# Review of a minibinder against a histidine kinase

The target is a histidine kinase from Pseudomonadota, possibly a single domain of it: MTLDRAAQLQRWRLAIENASFGVWDLDPFQEMVHYSPPWKARLGFPRIHEPDNTGFWRCRVHPDDLESMQGSLRSHLDGKASSYEMRFRLRSNGSGYRTVLSRGRVVERDANGNATRMVGTMVDLTGRPTTRSLHGLAAEDPEQAIERPSRLPLHAILGVAGAPYEAHPLIERVSDLLDLALREGSATR

The starting binder is: SFEELIKNMFEVADKFMELIERADDAIEDLNPKARKKIKEILEFMFDELQDRYLDILERINKASEDEIKDVIKTYEDYIKLINKVLKEL

Computed backbone of the complex, before any changes:
């Protein structure tokens, strides 16, 4: 079903205005990005309902992470990568850095293939070093990306690659694996 | 309504993120093998739910109320599993 333009804008406004972890909407030609107001407020920024020039946010990316972040973003905008996922350090409206995981996808292109709109998420990972380490290392080696299997070994354990349509519901399989791991932890502590 | 569903989806997503951080902290004292297995499961839940959430945002103008309800249910199911981890530790 295709909504009219006013209804489309209303749905998007509801999504972005109410998201407490980061939701962003990027116009790459205008270099403007709109972040969800609760996210901006959590980082201590004023003017939480207004879009920002992308330069404002680029200046807050840790200098050591900037080139990698921009390269990944450009690769997806140009259509060379199927999605954008990047971990980087982002300065709050104080002196501290937050480690964030940003994921996004182009949702509109013009007739020439130029990206005209990209949407995504931004999640604060500060204080979760193992998750941060796994995502960062896996994303930076293109030769290893070609040879890398499904992202987490859990997909192989769940039998996703070989499972027929009558496979056990995913939630129940995840629950069984958690029960097994918890018993293993209790027995050997 | 669609507005209520969107607000509910964000509310359960916030709850999920809070609980996954607490679970990640709570498993620090487990033996390394069990901790690694549980952390991999938590990371799978996180990755799947962020992906599903991005899929809804990507298709917000086409997403049905039933699709949003399914995402909410998945978040709620994972919240129950994470609460189980927290309760047993």
């Amino acid at each position: 079903m295709t909504l009219d333009r006013a209804a489309q804008l209303q749905r998007w406004r509801l999504a972005i205005e109410n998201a407490s972890f980061g939701v962003w909407d990027l116009d790459p030609f205008q270099e403007m990005v709109h972040y969800s107001p609760p996210w901006k407020a959590r980082l201590g920024f004023p003017r939480i309902h207004e879009p920002d020039n992308t330069g404002f946010w680029r200046c807050r990316v840790h200098p050591d992470d900037l080139e990698s972040m921009q390269g990944s973003l450009r690769s997806h905008l140009d259509g060379k990568a199927s999605s954008y996922e990047m971990r980087f350090r982002l300065r709050s409206n104080g002196s501290g850095y937050r480690t964030v995981l940003s994921r996004g996808r182009v949702v509109e292109r013009d007739a020439n293939g130029n990206a005209t709109r990209m949407v995504g998420t931004m999640v604060d990972l500060t204080g979760r070093p193992t998750t941060r380490s796994l995502h960062g290392l896996a994303a930076e080696d293109p030769e290893q990306a070609i040879e890398r299997p499904s992202r987490l070994p859990l997909h192989a354990i769940l039998g996703v690659a070989g499972a027929p349509y009558e496979a056990h519901p995913l939630i129940e399989r995840v629950s069984d694996l958690l029960d097994l791991a918890l018993r293993e932890g209790s027995a050997t502590r | 309504s669609f507005e209520e569903l969107i607000k509910n989806m964000f509310e359960v997503a916030d709850k999920f993120m809070e609980l996954i951080e607490r679970a990640d902290d709570a498993i620090e004292d487990l033996n390394p093998k069990a901790r690694k297995k549980i952390k991999e499961i938590l990371e799978f839940m996180f990755d799947e739910l962020q992906d599903r959430y991005l899929d809804i945002l990507e298709r917000i103008n086409k997403a049905s109320e039933d699709e949003i309800k399914d995402v909410i249910k998945t978040y709620e199911d994972y919240i129950k599993l994470i609460n189980k981890v927290l309760k047993e530790l």

All structures and effects on binding described here come from computational predictions, not measurements.

## 1. Position 81

The first candidate changes L to F at position 81, in the binder's third helix, where leucine rests against target V174, S175 and L178. The replacement is predicted to be neutral, so the starting design remains the reference, the best design so far. F81 meets target I171 and V174 in a shifted pose, suggesting that the larger ring trades one set of hydrophobic contacts for another.

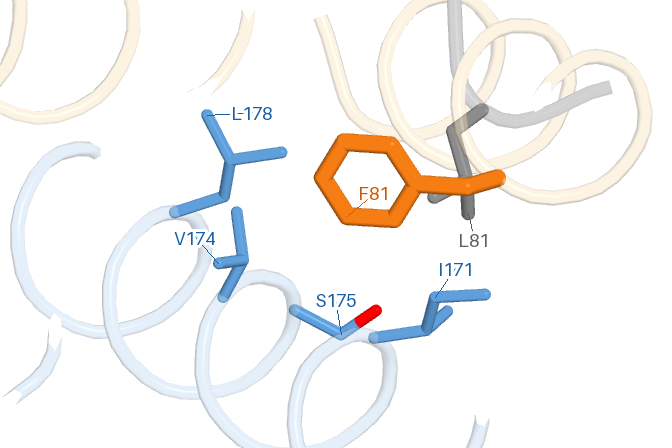
L to F at position 81 beside target I171, V174, S175 and L178, with the old side chain gray, the new one orange and target residues blue. Dashes in these pictures mark polar contacts in a single prediction; the text follows the consensus of the predictions, so the two can differ.

## 2. Positions 10 and 85

This candidate combines F to R at position 10 with V to A at position 85. In the first helix, F10 covers target A15, N18 and A19; in the third, V85 touches target L178 and L182. The pair is predicted to be neutral and is not kept. Neither new residue holds a steady contact, but the binder moves and its first helix finds target A167, L170 and I171, which may compensate.

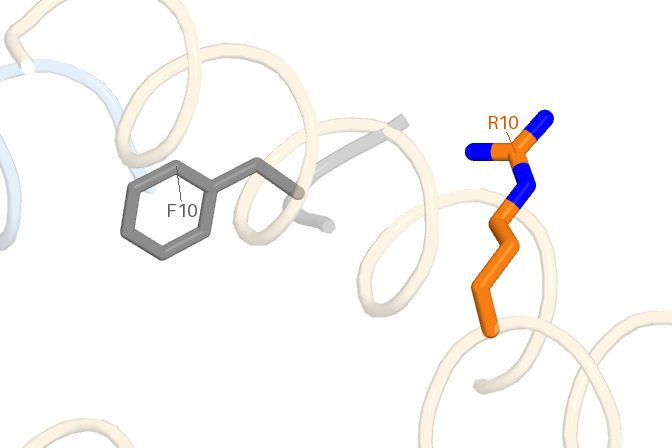
F to R at position 10, with the old binder laid onto the new pose and no target residue near enough to draw.

## 3. Positions 2 and 30

The replacements are F to L at position 2, which lies against target R11, and L to M at position 30, a loop residue touching target R189. Their predicted effect is neutral, and the reference stands. L2 still meets target R11, while M30 moves to target G185. These conservative exchanges probably preserve comparable packing.

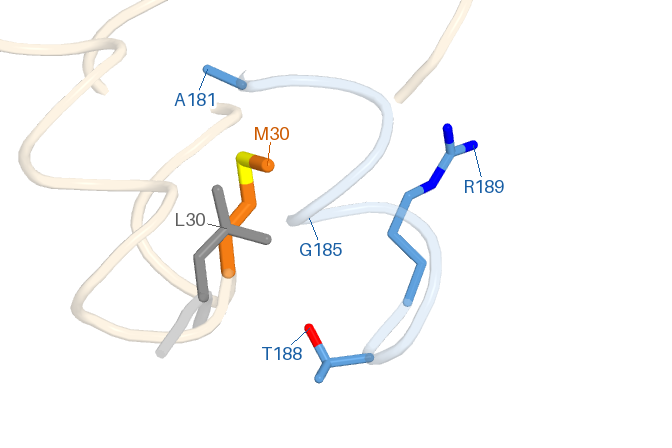
L to M at position 30, with target A181, G185, T188 and R189.

## 4. Positions 37 and 51

Both replacements fall in the second helix: K to R at position 37 and D to E at position 51. K37 forms a salt bridge with target E184, and D51 with target R103. Together they are predicted to improve binding, and the candidate becomes the reference.

R37 gives up its salt bridge and lies against target A181. E51 pairs with target R103 and R105, although it also approaches the like charge of target E85. Glutamate's longer reach may help, but neither replacement is tested alone. Elsewhere, binder D24 gains a salt bridge with target R128.

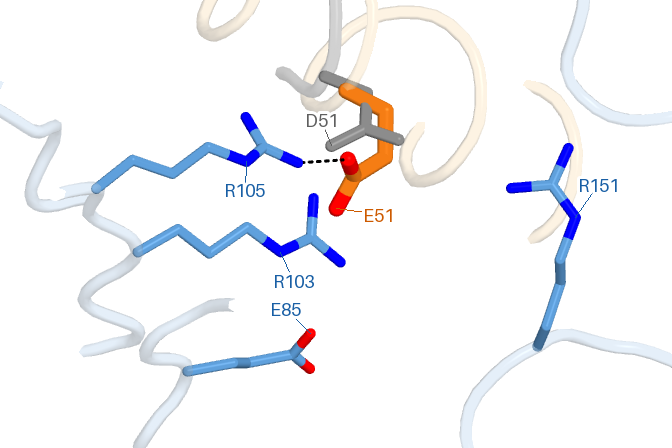
D to E at position 51, with target E85, R103, R105 and R151.

## 5. Positions 3 and 44

Next come E to V at position 3 and F to S at position 44. E3 touches target L14, while F44, in the second helix, sits among target L154, H155, L158, L170 and V174. The candidate is predicted to impair binding and is dropped. V3 only grazes target N18, S44 has no steady partner, and the pose shifts. A small polar side chain seems a poor substitute for a ring on this hydrophobic patch, though position 3 may contribute.

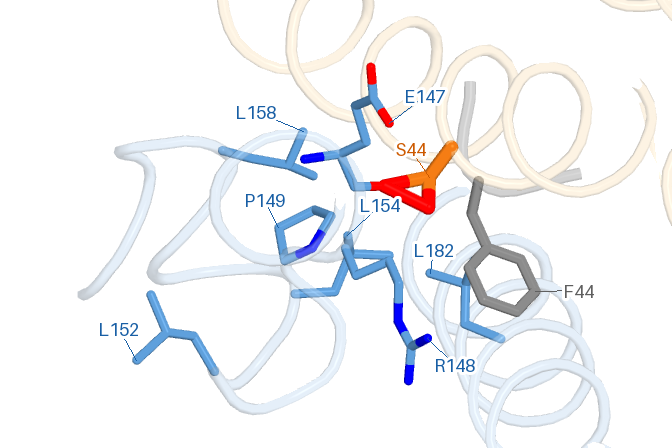
F to S at position 44, with target residues including L152, L154 and L158.

## 6. Positions 3 and 30

Here E to K at position 3 accompanies L to F at position 30. In the reference, E3 contacts target L14, and L30 contacts target G185 and R189. The combination is predicted to be deleterious and is set aside. K3 keeps target L14, but F30 scarcely reaches target L182, and the salt bridges from binder D24 and D47 to target R128 and R132 disappear. The ring may fit the loop less well than leucine or methionine, but the charge reversal could also be responsible.

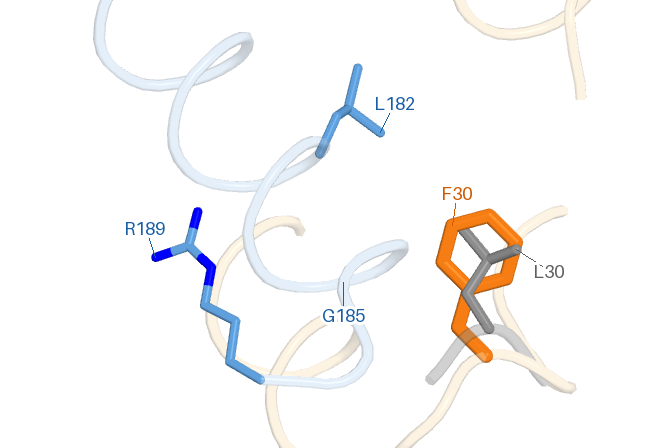
L to F at position 30, with target L182, G185 and R189.

## 7. Position 54

The sole replacement is L to F at position 54, where the second helix lies across target strand residues R103, G104, R105 and G120. It is predicted to impair binding severely, and leucine stays. F54 has the same neighbors, but binder R37 loses target A181 and binder F46 loses target L101. Glycines let a helix approach a sheet closely, so the likely problem is a ring too bulky for that fit.

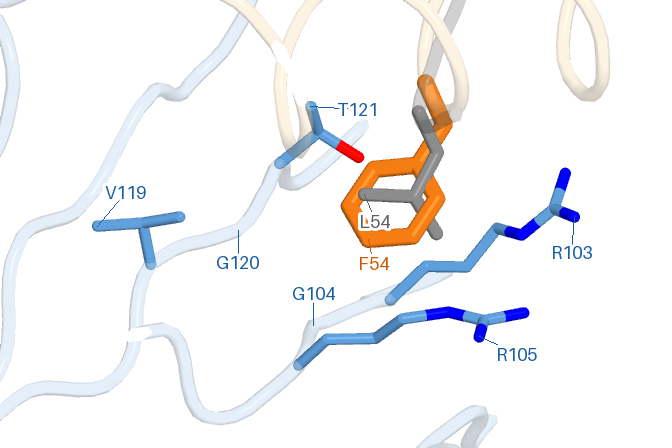
L to F at position 54, with target R103, G104, R105, V119, G120 and T121.

## 8. Positions 42, 46 and 50

This candidate alters the second helix with L to E at position 42, F to Y at position 46 and Q to N at position 50. L42 has no steady target contact, F46 rests on target L101 and V123, and Q50 brushes target F21, R103, T121 and V123. The set is predicted to be strongly deleterious and is discarded.

E42 forms a salt bridge with target R128, Y46 hydrogen-bonds to the same arginine, and N50 hydrogen-bonds to target T121. However, the pose shifts, and binder D24 loses target R128. The added polar bonds apparently fail to offset the rearrangement, which cannot be assigned to any one replacement.

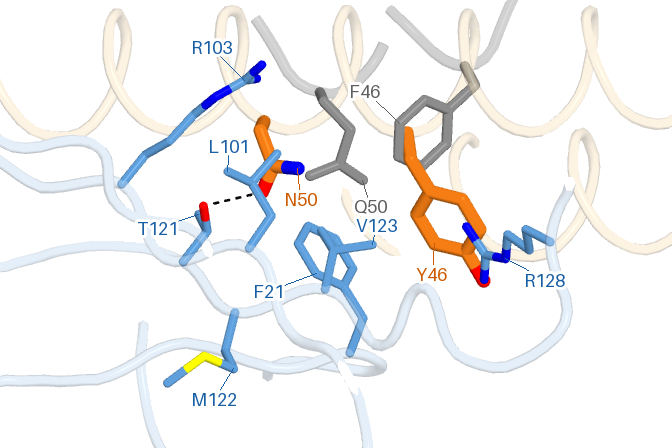
Q to N at position 50 and F to Y at position 46, with target residues including L101, T121, V123 and R128.

## 9. Position 43

The change is E to I at position 43 in the second helix, where glutamate hydrogen-bonds to target T130 and T131, including the backbone of the latter. The predicted effect is strongly deleterious, so the reference is unchanged. I43 merely touches target T131, and the pose shifts. Isoleucine's side chain cannot hydrogen-bond, which probably leaves this polar stretch of the target without an anchor.

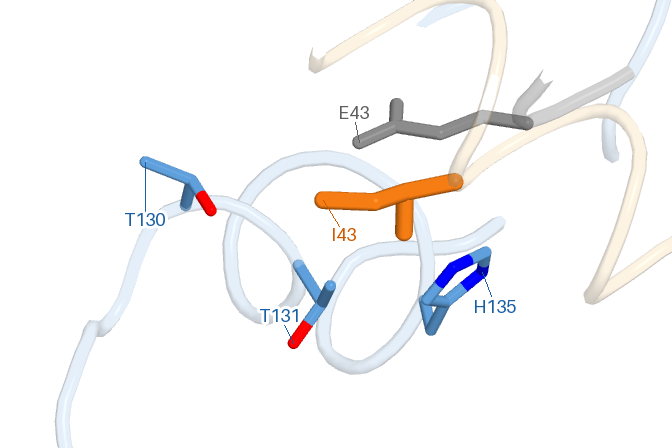
E to I at position 43, with the old binder laid onto the new pose beside target T130, T131 and H135.

## 10. Position 43

The same glutamate, bonded to target T130 and T131, now undergoes E to R at position 43. This is predicted to impair binding, and it is not adopted. R43 makes only glancing contact with target R132, and binder D24 and D47 lose their salt bridges to target R128 and R132. Polarity alone seems insufficient: a long, positive side chain is probably ill suited to a site flanked by arginines.

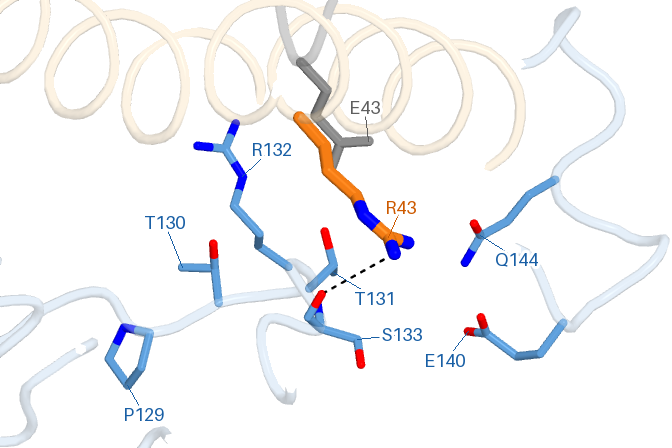
E to R at position 43, with target residues including P129, T130, T131 and R132.

## 11. Positions 51 and 78

This candidate pairs E to Q at position 51 with Y to F at position 78. E51 bridges to target R103 and R105 near target E85, and Y78, in the third helix, touches target I171. The pair is predicted to be neutral and is not carried forward.

In a shifted pose, Q51 lies against target R103 without salt bridges, and F78 contacts target I171 and V174. Neither the charge nor the hydroxyl appears essential, although opposing effects could be canceling.

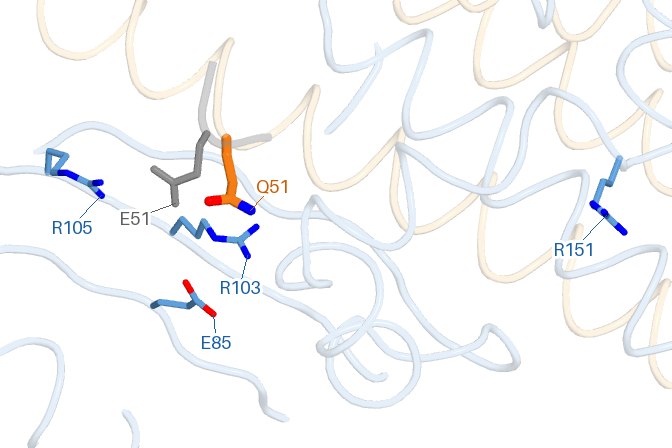
E to Q at position 51, with target E85, R103, R105 and R151.

## 12. Positions 43, 58 and 61

The replacements are E to N at position 43, E to V at position 58 and N to D at position 61. E43 bonds to target T130 and T131, and E58, late in the second helix, forms a salt bridge with target R105. N61, in the following loop, touches target L3 and Q8 and bonds through its backbone to target R11. The combination is predicted to be beneficial and becomes the reference.

N43 hydrogen-bonds to target R128 and touches target P129. V58 lies against target R105 and V107, while D61 keeps only target Q8. Asparagine may succeed because it retains a hydrogen bond to this stretch, unlike isoleucine or arginine, and valine may offer a compact nonpolar fit. Their individual contributions remain unresolved.

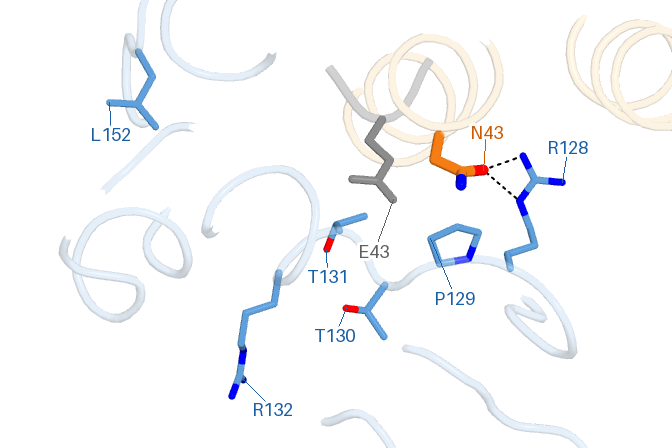
E to N at position 43, with target residues including R128, P129, T130 and T131.

## 13. Position 78

This candidate changes Y to Q at position 78, where the ring contacts target I171. It is predicted to impair binding, and tyrosine is retained. Q78 finds no steady partner, and the binder's first helix leaves target R11 and L14 for the region around target A167 and L170. Since phenylalanine appears tolerated here, the hydrophobic ring is probably what matters.

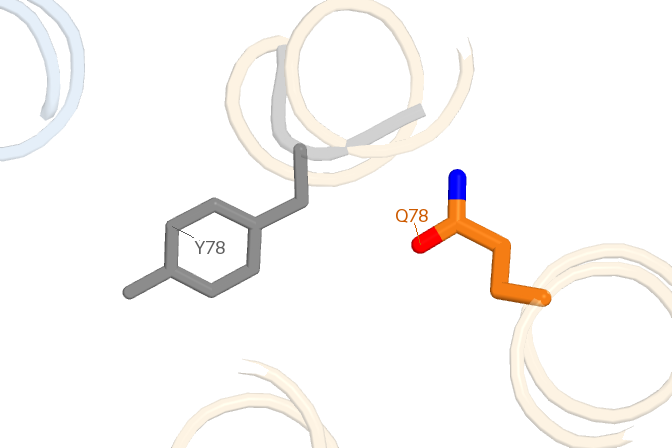
Y to Q at position 78, with the old binder laid onto the new pose and no target residue near enough to draw.

## 14. Position 58

The replacement is V to W at position 58, whose valine rests on target R105 and V107. A large impairment of binding is predicted, so valine stays. W58 touches the same residues, but the pose shifts and the first helix again loses target R11 and L14. The indole may be too large for a site that accommodates glutamate and valine.

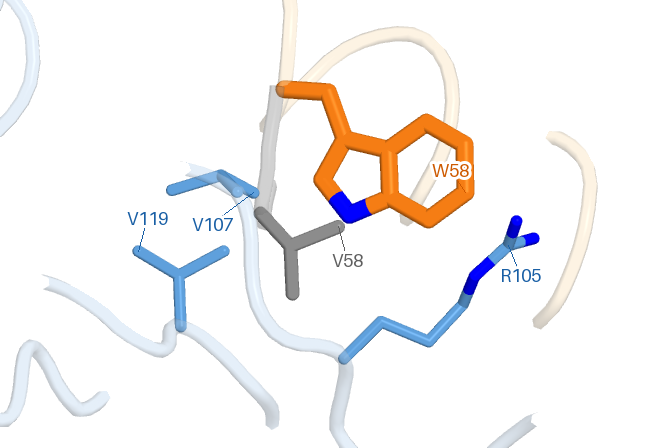
V to W at position 58, with target R105, V107 and V119.

## 15. Position 77

Here the change is D to V at position 77, a third-helix residue touching target I171. It is predicted to be deleterious and is not kept. Although valine might seem a natural partner for isoleucine, V77 makes no steady contact, and the first helix moves toward target A167 and I171. The contacts do not explain why the pose changes.

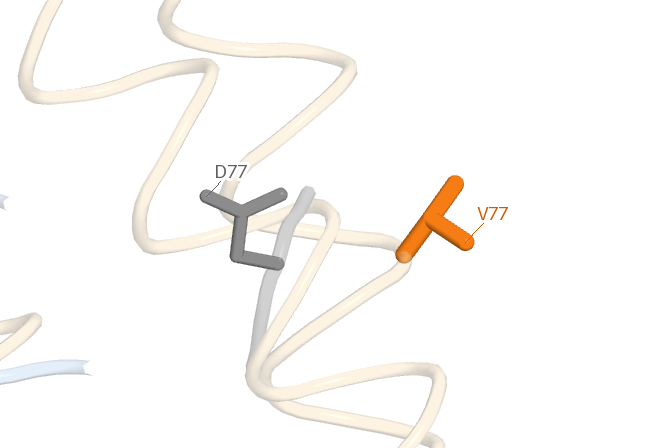
D to V at position 77, with the old binder laid onto the new pose and no target residue near enough to draw.

## 16. Positions 38, 60 and 89

This candidate combines I to A at position 38, I to A at position 60 and L to I at position 89. I38, in the second helix, sits against target L178, A181 and L182. The loop residue I60 touches target R11 and bonds to it through the backbone, and the terminal L89 brushes target L182 and R189. The set is predicted to impair binding severely and is dropped.

A38 only skims target L178 and A181, A60 only skims target R11 and W12, and I89 has no steady contact. The pose shifts as well. Lost hydrophobic bulk is a plausible cause, though its effect cannot be divided among the positions.

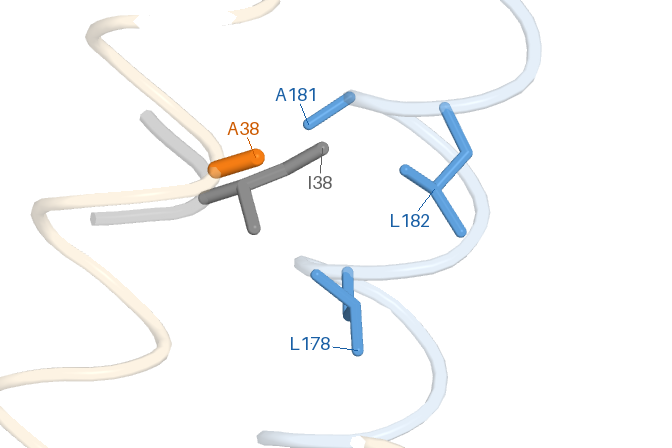
I to A at position 38, with target L178, A181 and L182.

## 17. Position 51

The replacement is E to M at position 51, where glutamate pairs with target R103 and R105 but lies near target E85. It is predicted to improve binding, and the candidate becomes the reference. M51 lies against target R103 and R151, and binder R37 gains a salt bridge with target E184.

Methionine probably fits along the arginines' nonpolar stems while avoiding repulsion from target E85. Removing the charge may not be enough, since the candidate with glutamine here is predicted to be neutral, albeit with a second replacement.

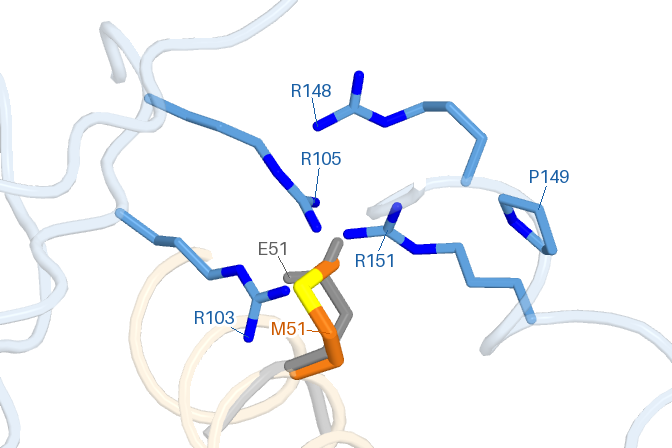
E to M at position 51, with target R103, R105, R148, P149 and R151.

## The resulting design

The best design is candidate 17: SFEELIKNMFEVADKFMELIERADDAIEDLNPKARKRIKEILNFMFDELQMRYLDILVRIDKASEDEIKDVIKTYEDYIKLINKVLKEL

Relative to the start, it carries K to R at position 37, E to N at position 43, D to M at position 51, E to V at position 58 and N to D at position 61. It is predicted to improve binding greatly, and its interface is modelled with confidence.

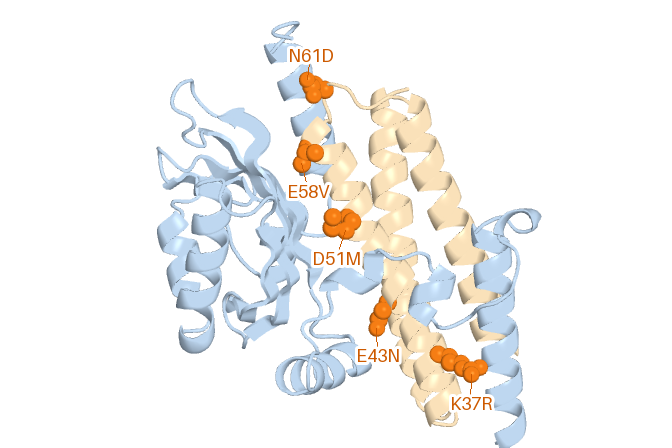
The final complex, with the target pale blue, the binder pale orange and side chains that differ from the start as orange spheres.

## What the predictions favor

The predictions favor a second helix that fits closely against the target's strands. Binder L54 suits the surface at target G104 and G120, compact V58 suits target R105 and V107, and M51 offers a flexible nonpolar partner for target R103 and R151. Binder F46 and Q50 complete this face, with Q50 hydrogen-bonding to target L101, R103 and T121. Position 43 appears to need an uncharged or acidic side chain that hydrogen-bonds to the target stretch from R128 to T131.

Against the target's helices, the favored designs keep hydrophobic bulk: binder I38 at target L178 and A181, F44 at target L154 and I157, and a ring at position 78 beside target I171. They also retain binder I60 at target R11, and D77. The evidence for positions 38, 44, 46, 50 and 60 comes only from combined replacements, while positions 2, 10, 81 and 85 seem more forgiving.

The changes to avoid are bulky rings at positions 54 and 58, isoleucine or arginine at 43, valine at 77, glutamine at 78, and probably small side chains at 38, 44 and 60. An added salt bridge or hydrogen bond does not by itself signal better predicted binding, particularly when contacts elsewhere give way.